The target is a histidine phosphatase family protein from an Anaerolineales bacterium.

Target sequence: MTQTVFLVRHGAPDKKGFTGRYDLPPGPPLSDEGREHAEATGQFLGAQGVTRLYHSPMARALQTSALIASELGLPSRQADEIIEQPRGELRDNLLQRVESFWEKRVLEQPDETVAAVSHGAPIEYFLQKLTGSDTDADGRKFLSGTPLGGVWRLERLEDASWHVTLAFDPSGIIQVA

Starting minibinder: MTEKKKKIAEKNYEENREDYVKYFEKNGDDDDDDDGDGSSDSRVQEALYEFKEMYQQILELLQ

A model of the two together, with the target as the first chain:
């Protein structure tokens, strides 16, 4: 049985005038550009058969998922495990909580097509560990960054490994040459 | 279609409010070692206000 999962980075935040800590809730909200990212990403996901939608509690991720949810006709559920890495959190602790999300919401729910809105560090470190590779299937390095509003597509193969590609980038038109 | 999108946004607001406030109380800003009596209630009210504002911005876009 195959399974598809989408890991989504929040849209561009509005940092103008924001004086709080970026790494603690709520963080900055979406900018106008970030709302456009979220709408485009929601339209992309609308064709992908998503059945469950989750989001990090940070304002920028919550608002991204709310716009995606409206496009999908599918409510989003807060998942604390996929929040941004705060200052001082060890990588092992970050990975442990993201893996807990993965086990509970993905592996234990094999019939669901899950989309999760999170942040660069949780997504990218998890993808490295999940695949055992520094790069996705197209040779893109995970730690080179996820585009704002960008979507990683994860497909479980018959050997239980995961095939990972960057499936959507709302900020730029990345054309297949 | 707009009315359906607004209903989804309202459902998101209603279903996630308590989880958001609970997360903020457990992991909210800074001064954890000084739990003033009225300060905790103040932080809860701030979290509720911020949560409402985040969704209000979304509802305005869905007009």
């Amino acid at each position: 049985m195959t399974q598809t999962v989408f890991l989504v980075r929040h849209g561009a935040p509005d940092k103008k005038g924001f004086t709080g800590r970026y790494d603690l809730p709520p963080g900055p909200p979406l900018s106008d550009e970030g709302r456009e990212h979220a709408e485009a990403t929601g339209q992309f996901l609308g064709a992908q058969g998503v059945t469950r939608l989750y989001h990090s509690p940070m304002a920028r991720a919550l608002q991204t998922s709310a716009l995606i949810a409206s496009e999908l006709g599918l409510p989003s559920r807060q998942a604390d495990e996929i929040i941004e890495q705060p200052r001082g959190e060890l990588r092992d602790n970050l990975l442990q909580r993201v893996e807990s999300f993965w086990e509970k919401r993905v592996l234990e729910q094999p019939d669901e097509t899950v989309a999760a809105v999170s942040h660069g560090a949780p997504i990218e470190y998890f993808l490295q560990k999940l695949t055992g590779s520094d790069t996705d299937a197209d040779g893109r390095k995970f730690l080179s960054g996820t585009p704002l509003g960008g979507v990683w597509r994860l497909e479980r193969l018959e050997d239980a490994s995961w095939h990972v590609t960057l499936a959507f980038d709302p900020s730029g038109i990345i054309q297949v040459a | 279609m707009t009315e359906k999108k607004k209903k989804i946004a309202e459902k998101n607001y209603e279903e996630n409010r308590e989880d958001y406030v609970k997360y903020f109380e457990k992991n909210g800003d800074d001064d954890d070692d000084d739990d003033g009596d009225g300060s905790s209630d103040s932080r809860v009210q701030e979290a509720l206000y911020e949560f409402k504002e985040m969704y209000q911005q979304i509802l305005e876009l869905l007009q």

Every structure and binding outcome here comes from prediction, and nothing has been measured.

Round 1 changes the binder's lysine 5 to aspartate and lysine 11 to methionine, both in the first helix. Lys5 contacts target Ser70 and forms a salt bridge with Glu71, while Lys11 rests on target Pro75. The result is a far poorer predicted binder, with no reliable placement on the target. Aspartate may repel Glu71, though the two changes are not tested separately. The starting design remains the parent, the best design so far, on which the next round builds.

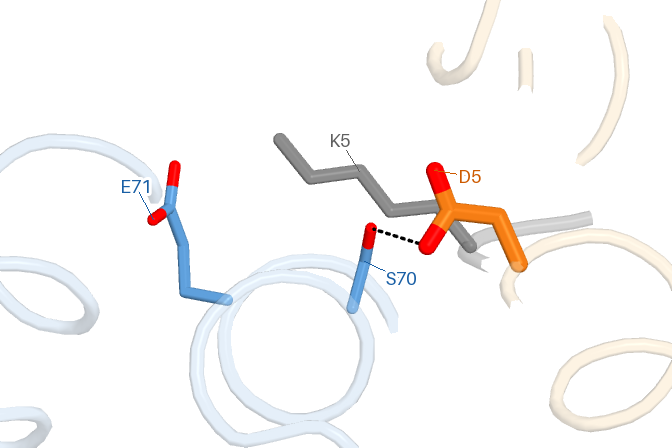
Lysine 5 to aspartate near target Ser70 and Glu71, with the old side chain gray, the new one orange and target residues blue. In every panel, a dashed line is a polar contact in that particular model; only those that persist from model to model count as bonds in the text.

Round 2 changes tyrosine 55 to leucine and leucine 61 to tyrosine in the second helix. Tyr55 lies against target Leu62, and Leu61 against target Arg35 and Leu67. The swap is expected to reduce affinity sharply and is dropped. No clear binding arrangement emerges, perhaps because a flat ring and a branched chain fill space differently.

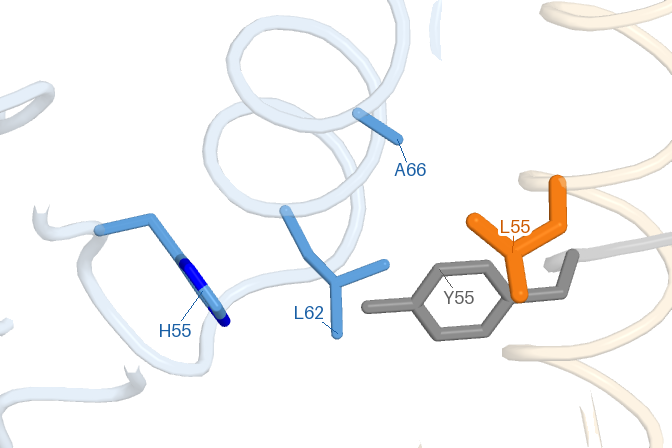
Tyrosine 55 to leucine, overlaid on the parent's pose beside target His55, Leu62 and Ala66.

Round 3 changes lysine 11 to glutamine and phenylalanine 24 to methionine in the first helix. Lys11 contacts target Pro75, and Phe24 only grazes target Pro25. This is a far better predicted binder and becomes the parent. Gln11 keeps the Pro75 contact, while Met24 settles against Pro25. Flexible methionine may fit the proline better than a rigid ring does, although either change could supply the gain.

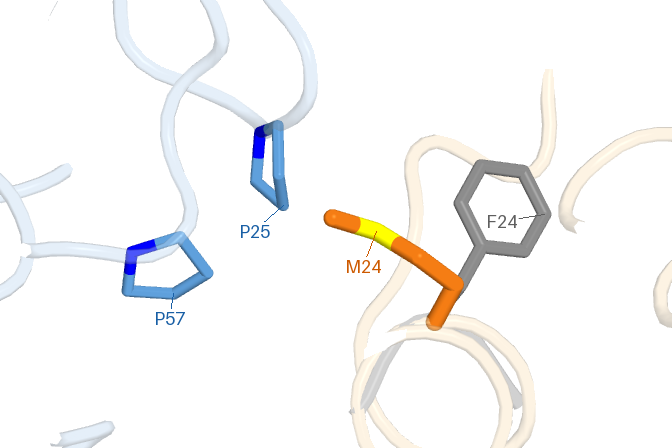
Phenylalanine 24 to methionine beside target Pro25 and Pro57.

Round 4 changes asparagine 16 to arginine, tyrosine 23 to tryptophan, and leucines 61 and 62 to serine. Asn16 hydrogen-bonds to the target backbone at Ser76 and Gln78, and Tyr23 sits against target Pro57, Asp80 and Ile83. The leucines cover target Arg35, Leu67 and Ser70. The set is computed to be strongly unfavorable and is discarded. With no dependable complex to inspect, crowding by the larger side chains and lost leucine packing are both plausible.

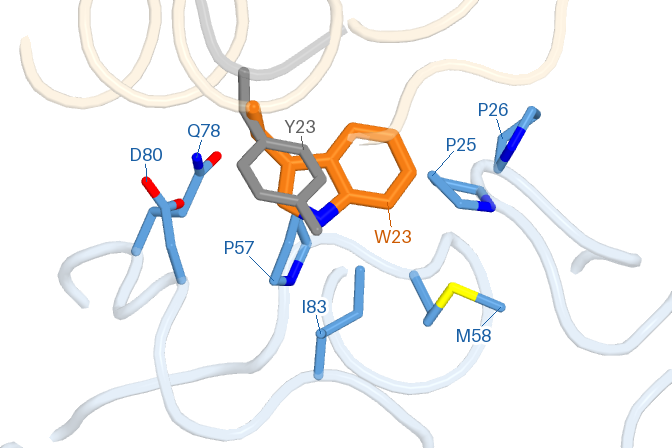
Tyrosine 23 to tryptophan, overlaid on the parent's pose near target Pro57, Asp80 and Ile83.

Round 5 changes phenylalanine 51 to leucine and tyrosine 55 to threonine. Both rings reach from the second helix to target Leu62. Predicted affinity falls steeply, so the parent stays. The binder no longer has a well-defined position, possibly because the smaller side chains leave that hydrophobic patch poorly covered.

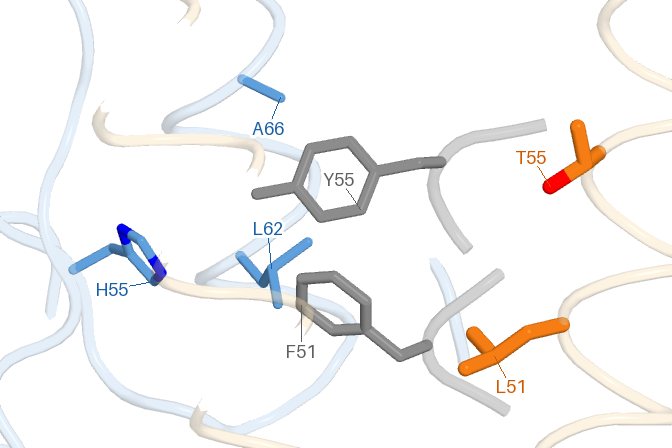
Tyrosine 55 to threonine and phenylalanine 51 to leucine, overlaid on the parent's pose near target Leu62 and Ala66.

Round 6 changes aspartate 19 to alanine and leucine 61 to alanine. Asp19 has a salt bridge with target Arg77 and a backbone hydrogen bond to Gln78, while Leu61 contacts target Arg35 and Leu67. The pair is expected to enhance affinity, and both are carried forward. Ala19 keeps the backbone bond and nestles against Gln78. Ala61 only brushes Arg35, but the binder's Leu62 now reaches target Leu67. The salt bridge appears dispensable, and the small side chains may let the helices seat more comfortably.

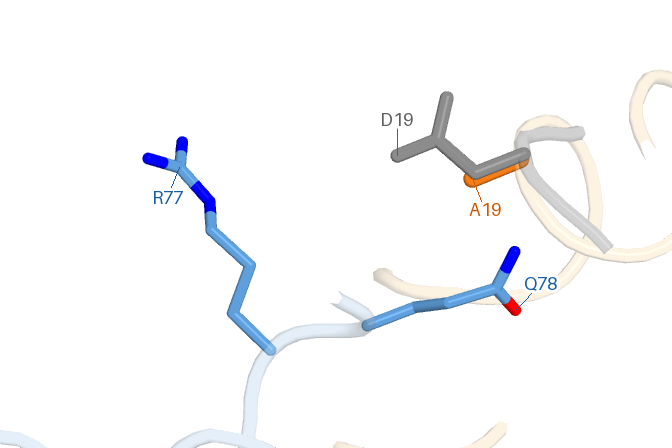
Aspartate 19 to alanine beside target Arg77 and Gln78.

Round 7 changes tyrosine 20 to histidine, methionine 24 to asparagine, glutamine 57 to methionine and leucine 62 to methionine. Tyr20 contacts target Leu62 and Gln78, and Met24 meets target Pro25. Gln57 hydrogen-bonds to target Gln63, and binder Leu62 touches target Leu67 and Ser70. A much poorer predicted binder results, without a trustworthy pose, and it is set aside. Polar groups on hydrophobic surfaces could be responsible, as could the loss of glutamine's hydrogen bond.

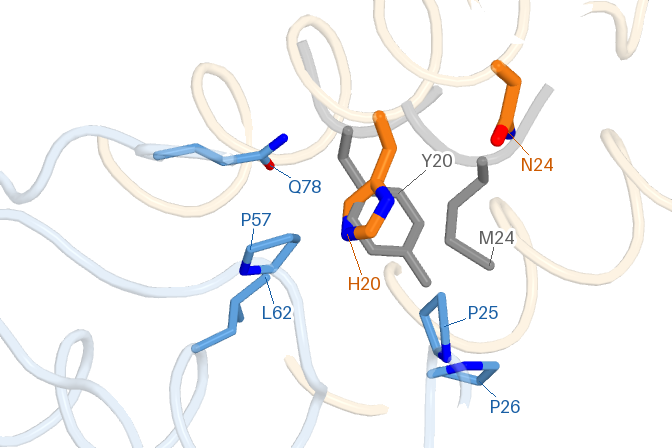
Tyrosine 20 to histidine and methionine 24 to asparagine, overlaid on the parent's pose near target Pro25, Leu62 and Gln78.

Round 8 changes asparagine 16 to glutamate, methionine 54 to asparagine, glutamine 57 to tryptophan and isoleucine 58 to glutamine. Asn16 bonds to the target backbone, and the others surround target Gln63, reaching Ala59, Leu62, Ala66 and Leu67 between them. The combination is computed to be highly unfavorable and is not kept. Its placement is uncertain, but glutamate cannot donate hydrogen bonds as asparagine does, and the second helix probably loses hydrophobic packing.

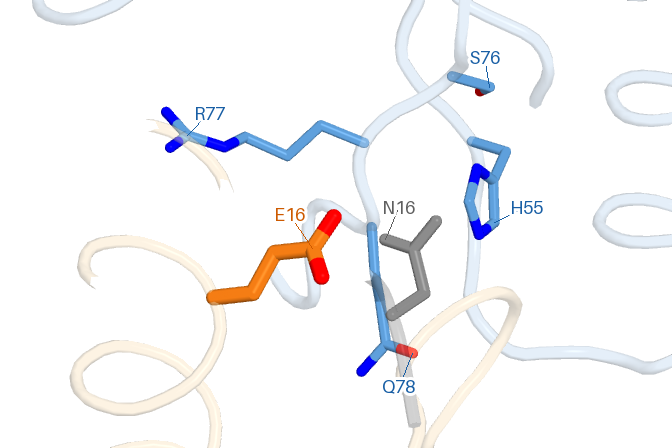
Asparagine 16 to glutamate, overlaid on the parent's pose beside target Ser76, Arg77 and Gln78.

Round 9 changes tyrosines 20 and 55 to phenylalanine. Both lean on target Leu62, and Tyr20 also has a backbone hydrogen bond to target Gln78. Removing the two hydroxyls is expected to reduce affinity greatly, and the parent stands. No convincing complex forms in the prediction. At least one hydroxyl seems to matter, though the parent's contacts do not show why.

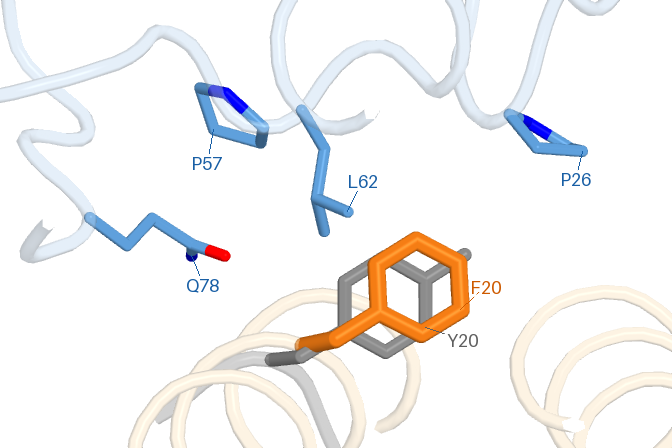
Tyrosine 20 to phenylalanine among target Pro26, Pro57, Leu62 and Gln78.

Round 10 changes asparagine 16 to alanine and asparagine 27 to tyrosine. Asn16 bonds to target Ser76 and Gln78, whereas Asn27, further along the first helix, has no consistent partner. The variant is a far poorer predicted binder, cannot be placed reliably and is dropped. Alanine's inability to make side-chain hydrogen bonds is a likely cause, although the new tyrosine may contribute.

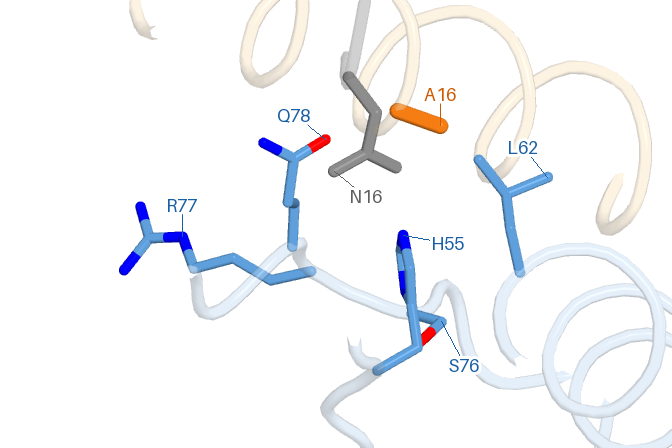
Asparagine 16 to alanine, overlaid on the parent's pose near target Ser76, Arg77 and Gln78.

Round 11 changes glutamine 11 to arginine, asparagine 27 to threonine, tyrosine 55 to lysine and isoleucine 58 to valine. Gln11 touches target Pro75, Asn27 has no steady contact, and Tyr55 and Ile58 cover the target helix from Leu62 to Leu67. Expected affinity drops heavily, leaving the parent in place. The pose is unresolved, but a charged lysine seems a poor match for target Leu62.

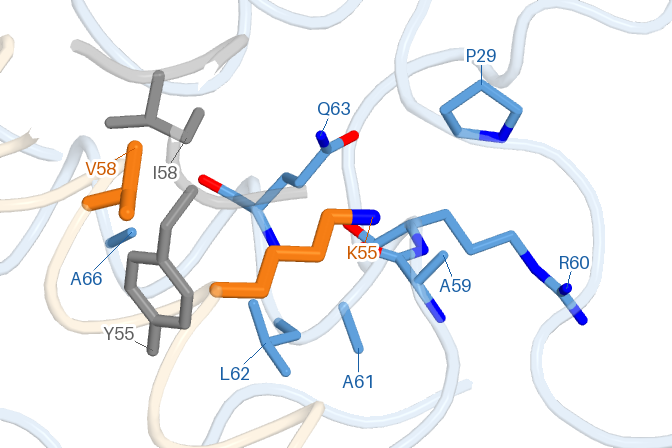
Isoleucine 58 to valine and tyrosine 55 to lysine, overlaid on the parent's pose near target Leu62, Gln63 and Ala66.

Round 12 changes asparagine 12 to isoleucine and isoleucine 58 to valine. Asn12 touches target Pro75 and hydrogen-bonds to the Ser76 backbone, while Ile58 contacts target Gln63, Ala66 and Leu67. This is a poorer predicted binder and is not kept. Ile12 touches Ala66 and Pro75 but lacks the hydrogen bond, and Val58 falls short of Leu67. Binder Ala61 gains packing against target Arg35, but some contacts with target Ser70 and Leu62 disappear. The new packing apparently does not repay these losses.

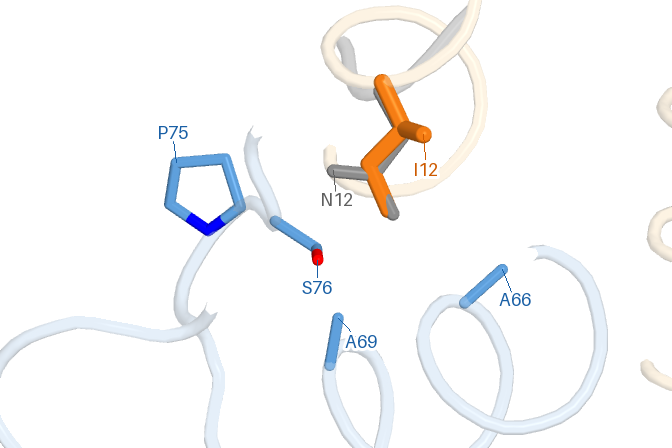
Asparagine 12 to isoleucine near target Ala66, Pro75 and Ser76.

Round 13 changes tyrosine 23 to phenylalanine, tyrosine 55 to isoleucine, glutamine 57 to phenylalanine and alanine 61 to aspartate. Tyr23 lies among target Pro25, Pro57, Asp80 and Ile83. The others meet target Leu62, Gln63 and, faintly, Arg35, respectively. Together they are computed to be very unfavorable, and none is retained. Without a credible pose the cause is unclear, though losing the Tyr55 ring or the Gln57 hydrogen bond could matter.

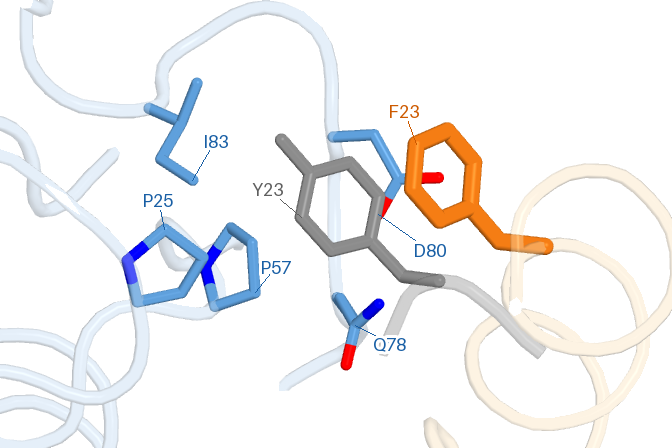
Tyrosine 23 to phenylalanine, overlaid on the parent's pose among target Pro25, Pro57, Asp80 and Ile83.

Round 14 changes asparagine 27 to serine and alanine 61 to arginine. Asn27 has no regular partner, and Ala61 just reaches target Arg35. Predicted affinity is essentially unchanged, so the parent is kept. Ser27 skims target Pro25, while Arg61 lies along Arg35 and forms a salt bridge with target Glu39. That bridge may earn little because pairing the charges costs them hydration and freedom of movement.

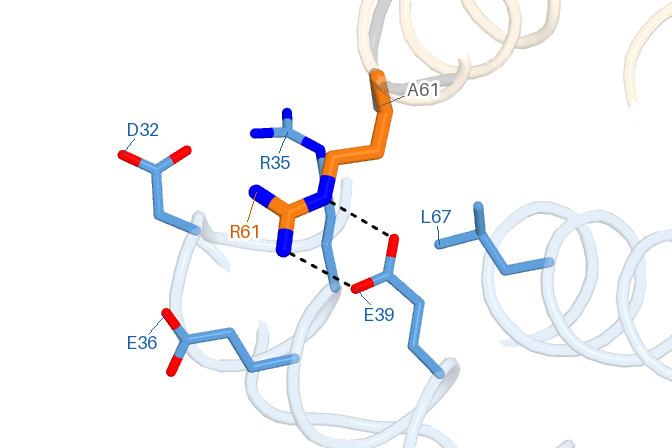
Alanine 61 to arginine near target Arg35, Glu39 and Leu67.

Round 15 changes isoleucine 8 to valine and tyrosine 55 to isoleucine. Ile8 fits against target Ala69, Ser70 and Gly73, and Tyr55 against target Leu62. The pair is expected to reduce affinity severely and is discarded. Both replacements are hydrophobic, yet the binder finds no definite position, suggesting that size and shape matter at one or both sites.

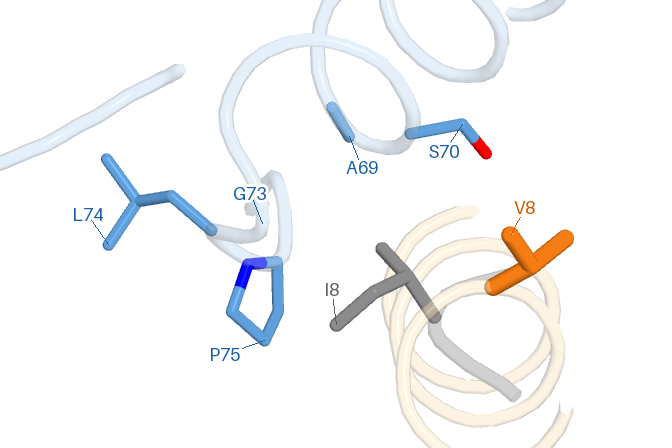
Isoleucine 8 to valine, overlaid on the parent's pose beside target Ala69, Ser70 and Gly73.

Round 16 changes lysine 5 to leucine and isoleucine 8 to arginine. Lys5 pairs with target Glu71, and both residues touch target Ser70. The outcome is a much poorer predicted binder with an uncertain pose, and the parent remains. Leucine cannot make the salt bridge, and arginine is probably too long and polar for the patch that Ile8 covers.

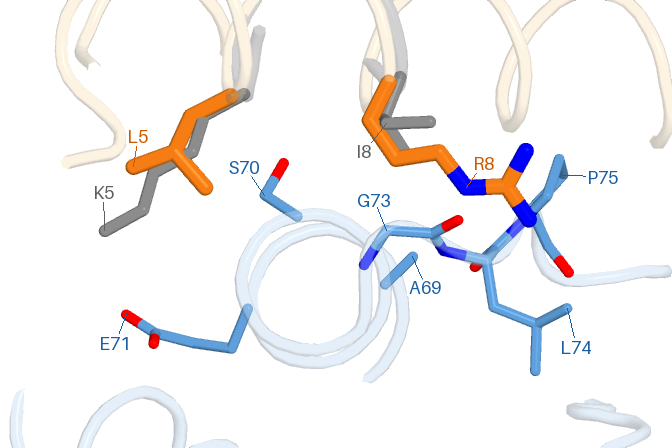
Isoleucine 8 to arginine and lysine 5 to leucine, overlaid on the parent's pose near target Ala69, Ser70 and Glu71.

Round 17 changes alanine 9 to valine, asparagine 12 to threonine, tyrosine 20 to phenylalanine and asparagine 27 to histidine. Ala9 grazes target Ser70, Asn12 contacts target Pro75 and Ser76, Tyr20 meets target Leu62 and Gln78, and Asn27 has no lasting contact. The set is computed to be favorable and becomes the parent.

Val9 now rests on target Ala66, and Thr12 packs against Ser76 while preserving the hydrogen bond to its backbone. Phe20 keeps the Leu62 contact without the Gln78 bond, and His27 stays unengaged. Binder Asn16 and Tyr55 gain contacts with target Arg77 and Ala66, respectively, while binder Leu62 loses its contacts and Lys5 its backbone bond. Better packing around Ala66 may explain the gain, though no change is isolated. Since Phe20 is tolerated here, suspicion for round 9 shifts toward the Tyr55 hydroxyl.

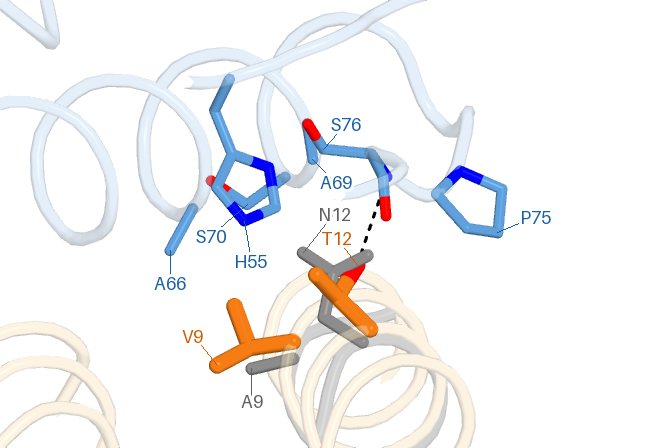
Asparagine 12 to threonine and alanine 9 to valine near target Ala66, Ser70, Pro75 and Ser76.

Round 18 changes lysine 5, isoleucine 8 and tyrosine 55 to leucine, and methionine 24 to isoleucine. Lys5 and Ile8 sit around target Ser70, Tyr55 spans target Leu62 and Ala66, and Met24 touches target Pro25. A large loss of affinity is expected, and the changes are dropped. No pose is dependable, but the missing Lys5 salt bridge and Tyr55 ring are reasonable suspects.

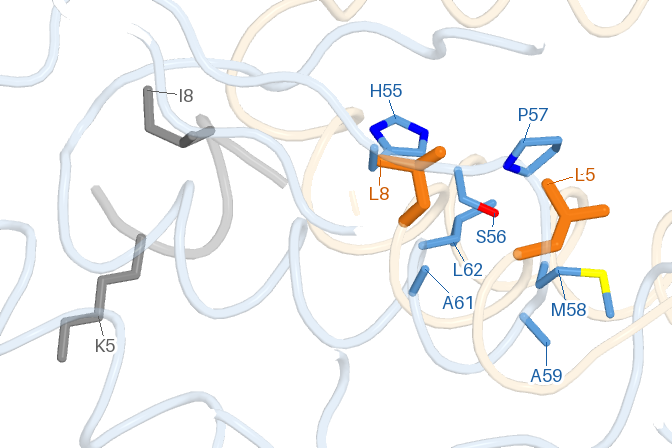
Isoleucine 8 to leucine and lysine 5 to leucine, overlaid on the parent's pose, with target His55, Pro57, Ala59 and Leu62 drawn.

Round 19 changes asparagine 16 to glutamine, phenylalanine 20 to tryptophan, tyrosine 55 to arginine and alanine 61 to lysine. Asn16 holds the target loop from Ser76 to Gln78, both rings contact target Leu62, and Ala61 lightly touches target Arg35. The variant is a far poorer predicted binder and is not adopted. It has no settled placement, perhaps because the larger residues at 16 and 20 fit badly or because arginine brings charge to a hydrophobic patch.

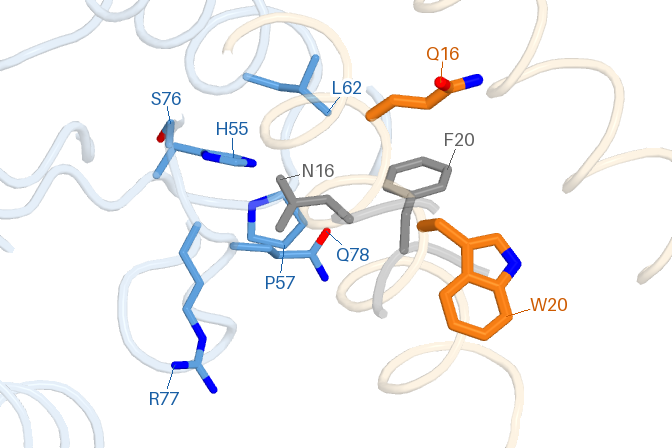
Phenylalanine 20 to tryptophan and asparagine 16 to glutamine, overlaid on the parent's pose near target Leu62, Ser76 and Gln78.

The best design comes from round 17 and is a far better predicted binder than the start, with a confidently modelled interface. It carries Val9, Gln11, Thr12, Ala19, Phe20, Met24, His27 and Ala61.

Final sequence: MTEKKKKIVEQTYEENREAFVKYMEKHGDDDDDDDGDGSSDSRVQEALYEFKEMYQQILEALQ

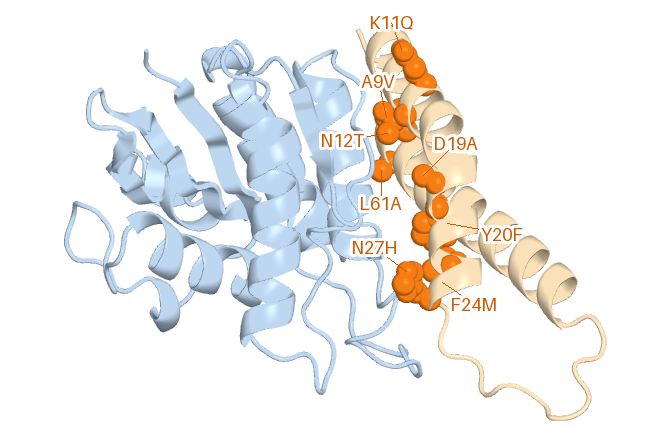
The final complex, with the target pale blue, the binder pale orange and side chains that differ from the start as orange spheres.

The predictions favor a binder that covers target Leu62, Ala66 and Leu67 with hydrophobic side chains: aromatic rings at binder positions 20, 51 and 55, supported by Val9, Met54 and Ile58. Tyrosine is the safest choice at 55, since every variant replacing it fares far worse, though always alongside other changes. Binder Tyr23 and a flexible Met24 suit the proline-rich surface around target Pro25, and Ile8 suits the patch at target Ala69 and Gly73.

Around this packing, the predictions favor short polar side chains, Thr12 and Asn16, that hydrogen-bond to the target backbone at Ser76 and Gln78. They also favor keeping binder Lys5 opposite target Glu71 and binder Gln57 opposite target Gln63. Alanine suffices at 19 and 61, where salt bridges show no clear predicted benefit. The changes to avoid, judging from the combinations tried, are those that put charge on the hydrophobic patches, shrink the side chains covering them, or give up the hydrogen bonds to the target's loop backbone.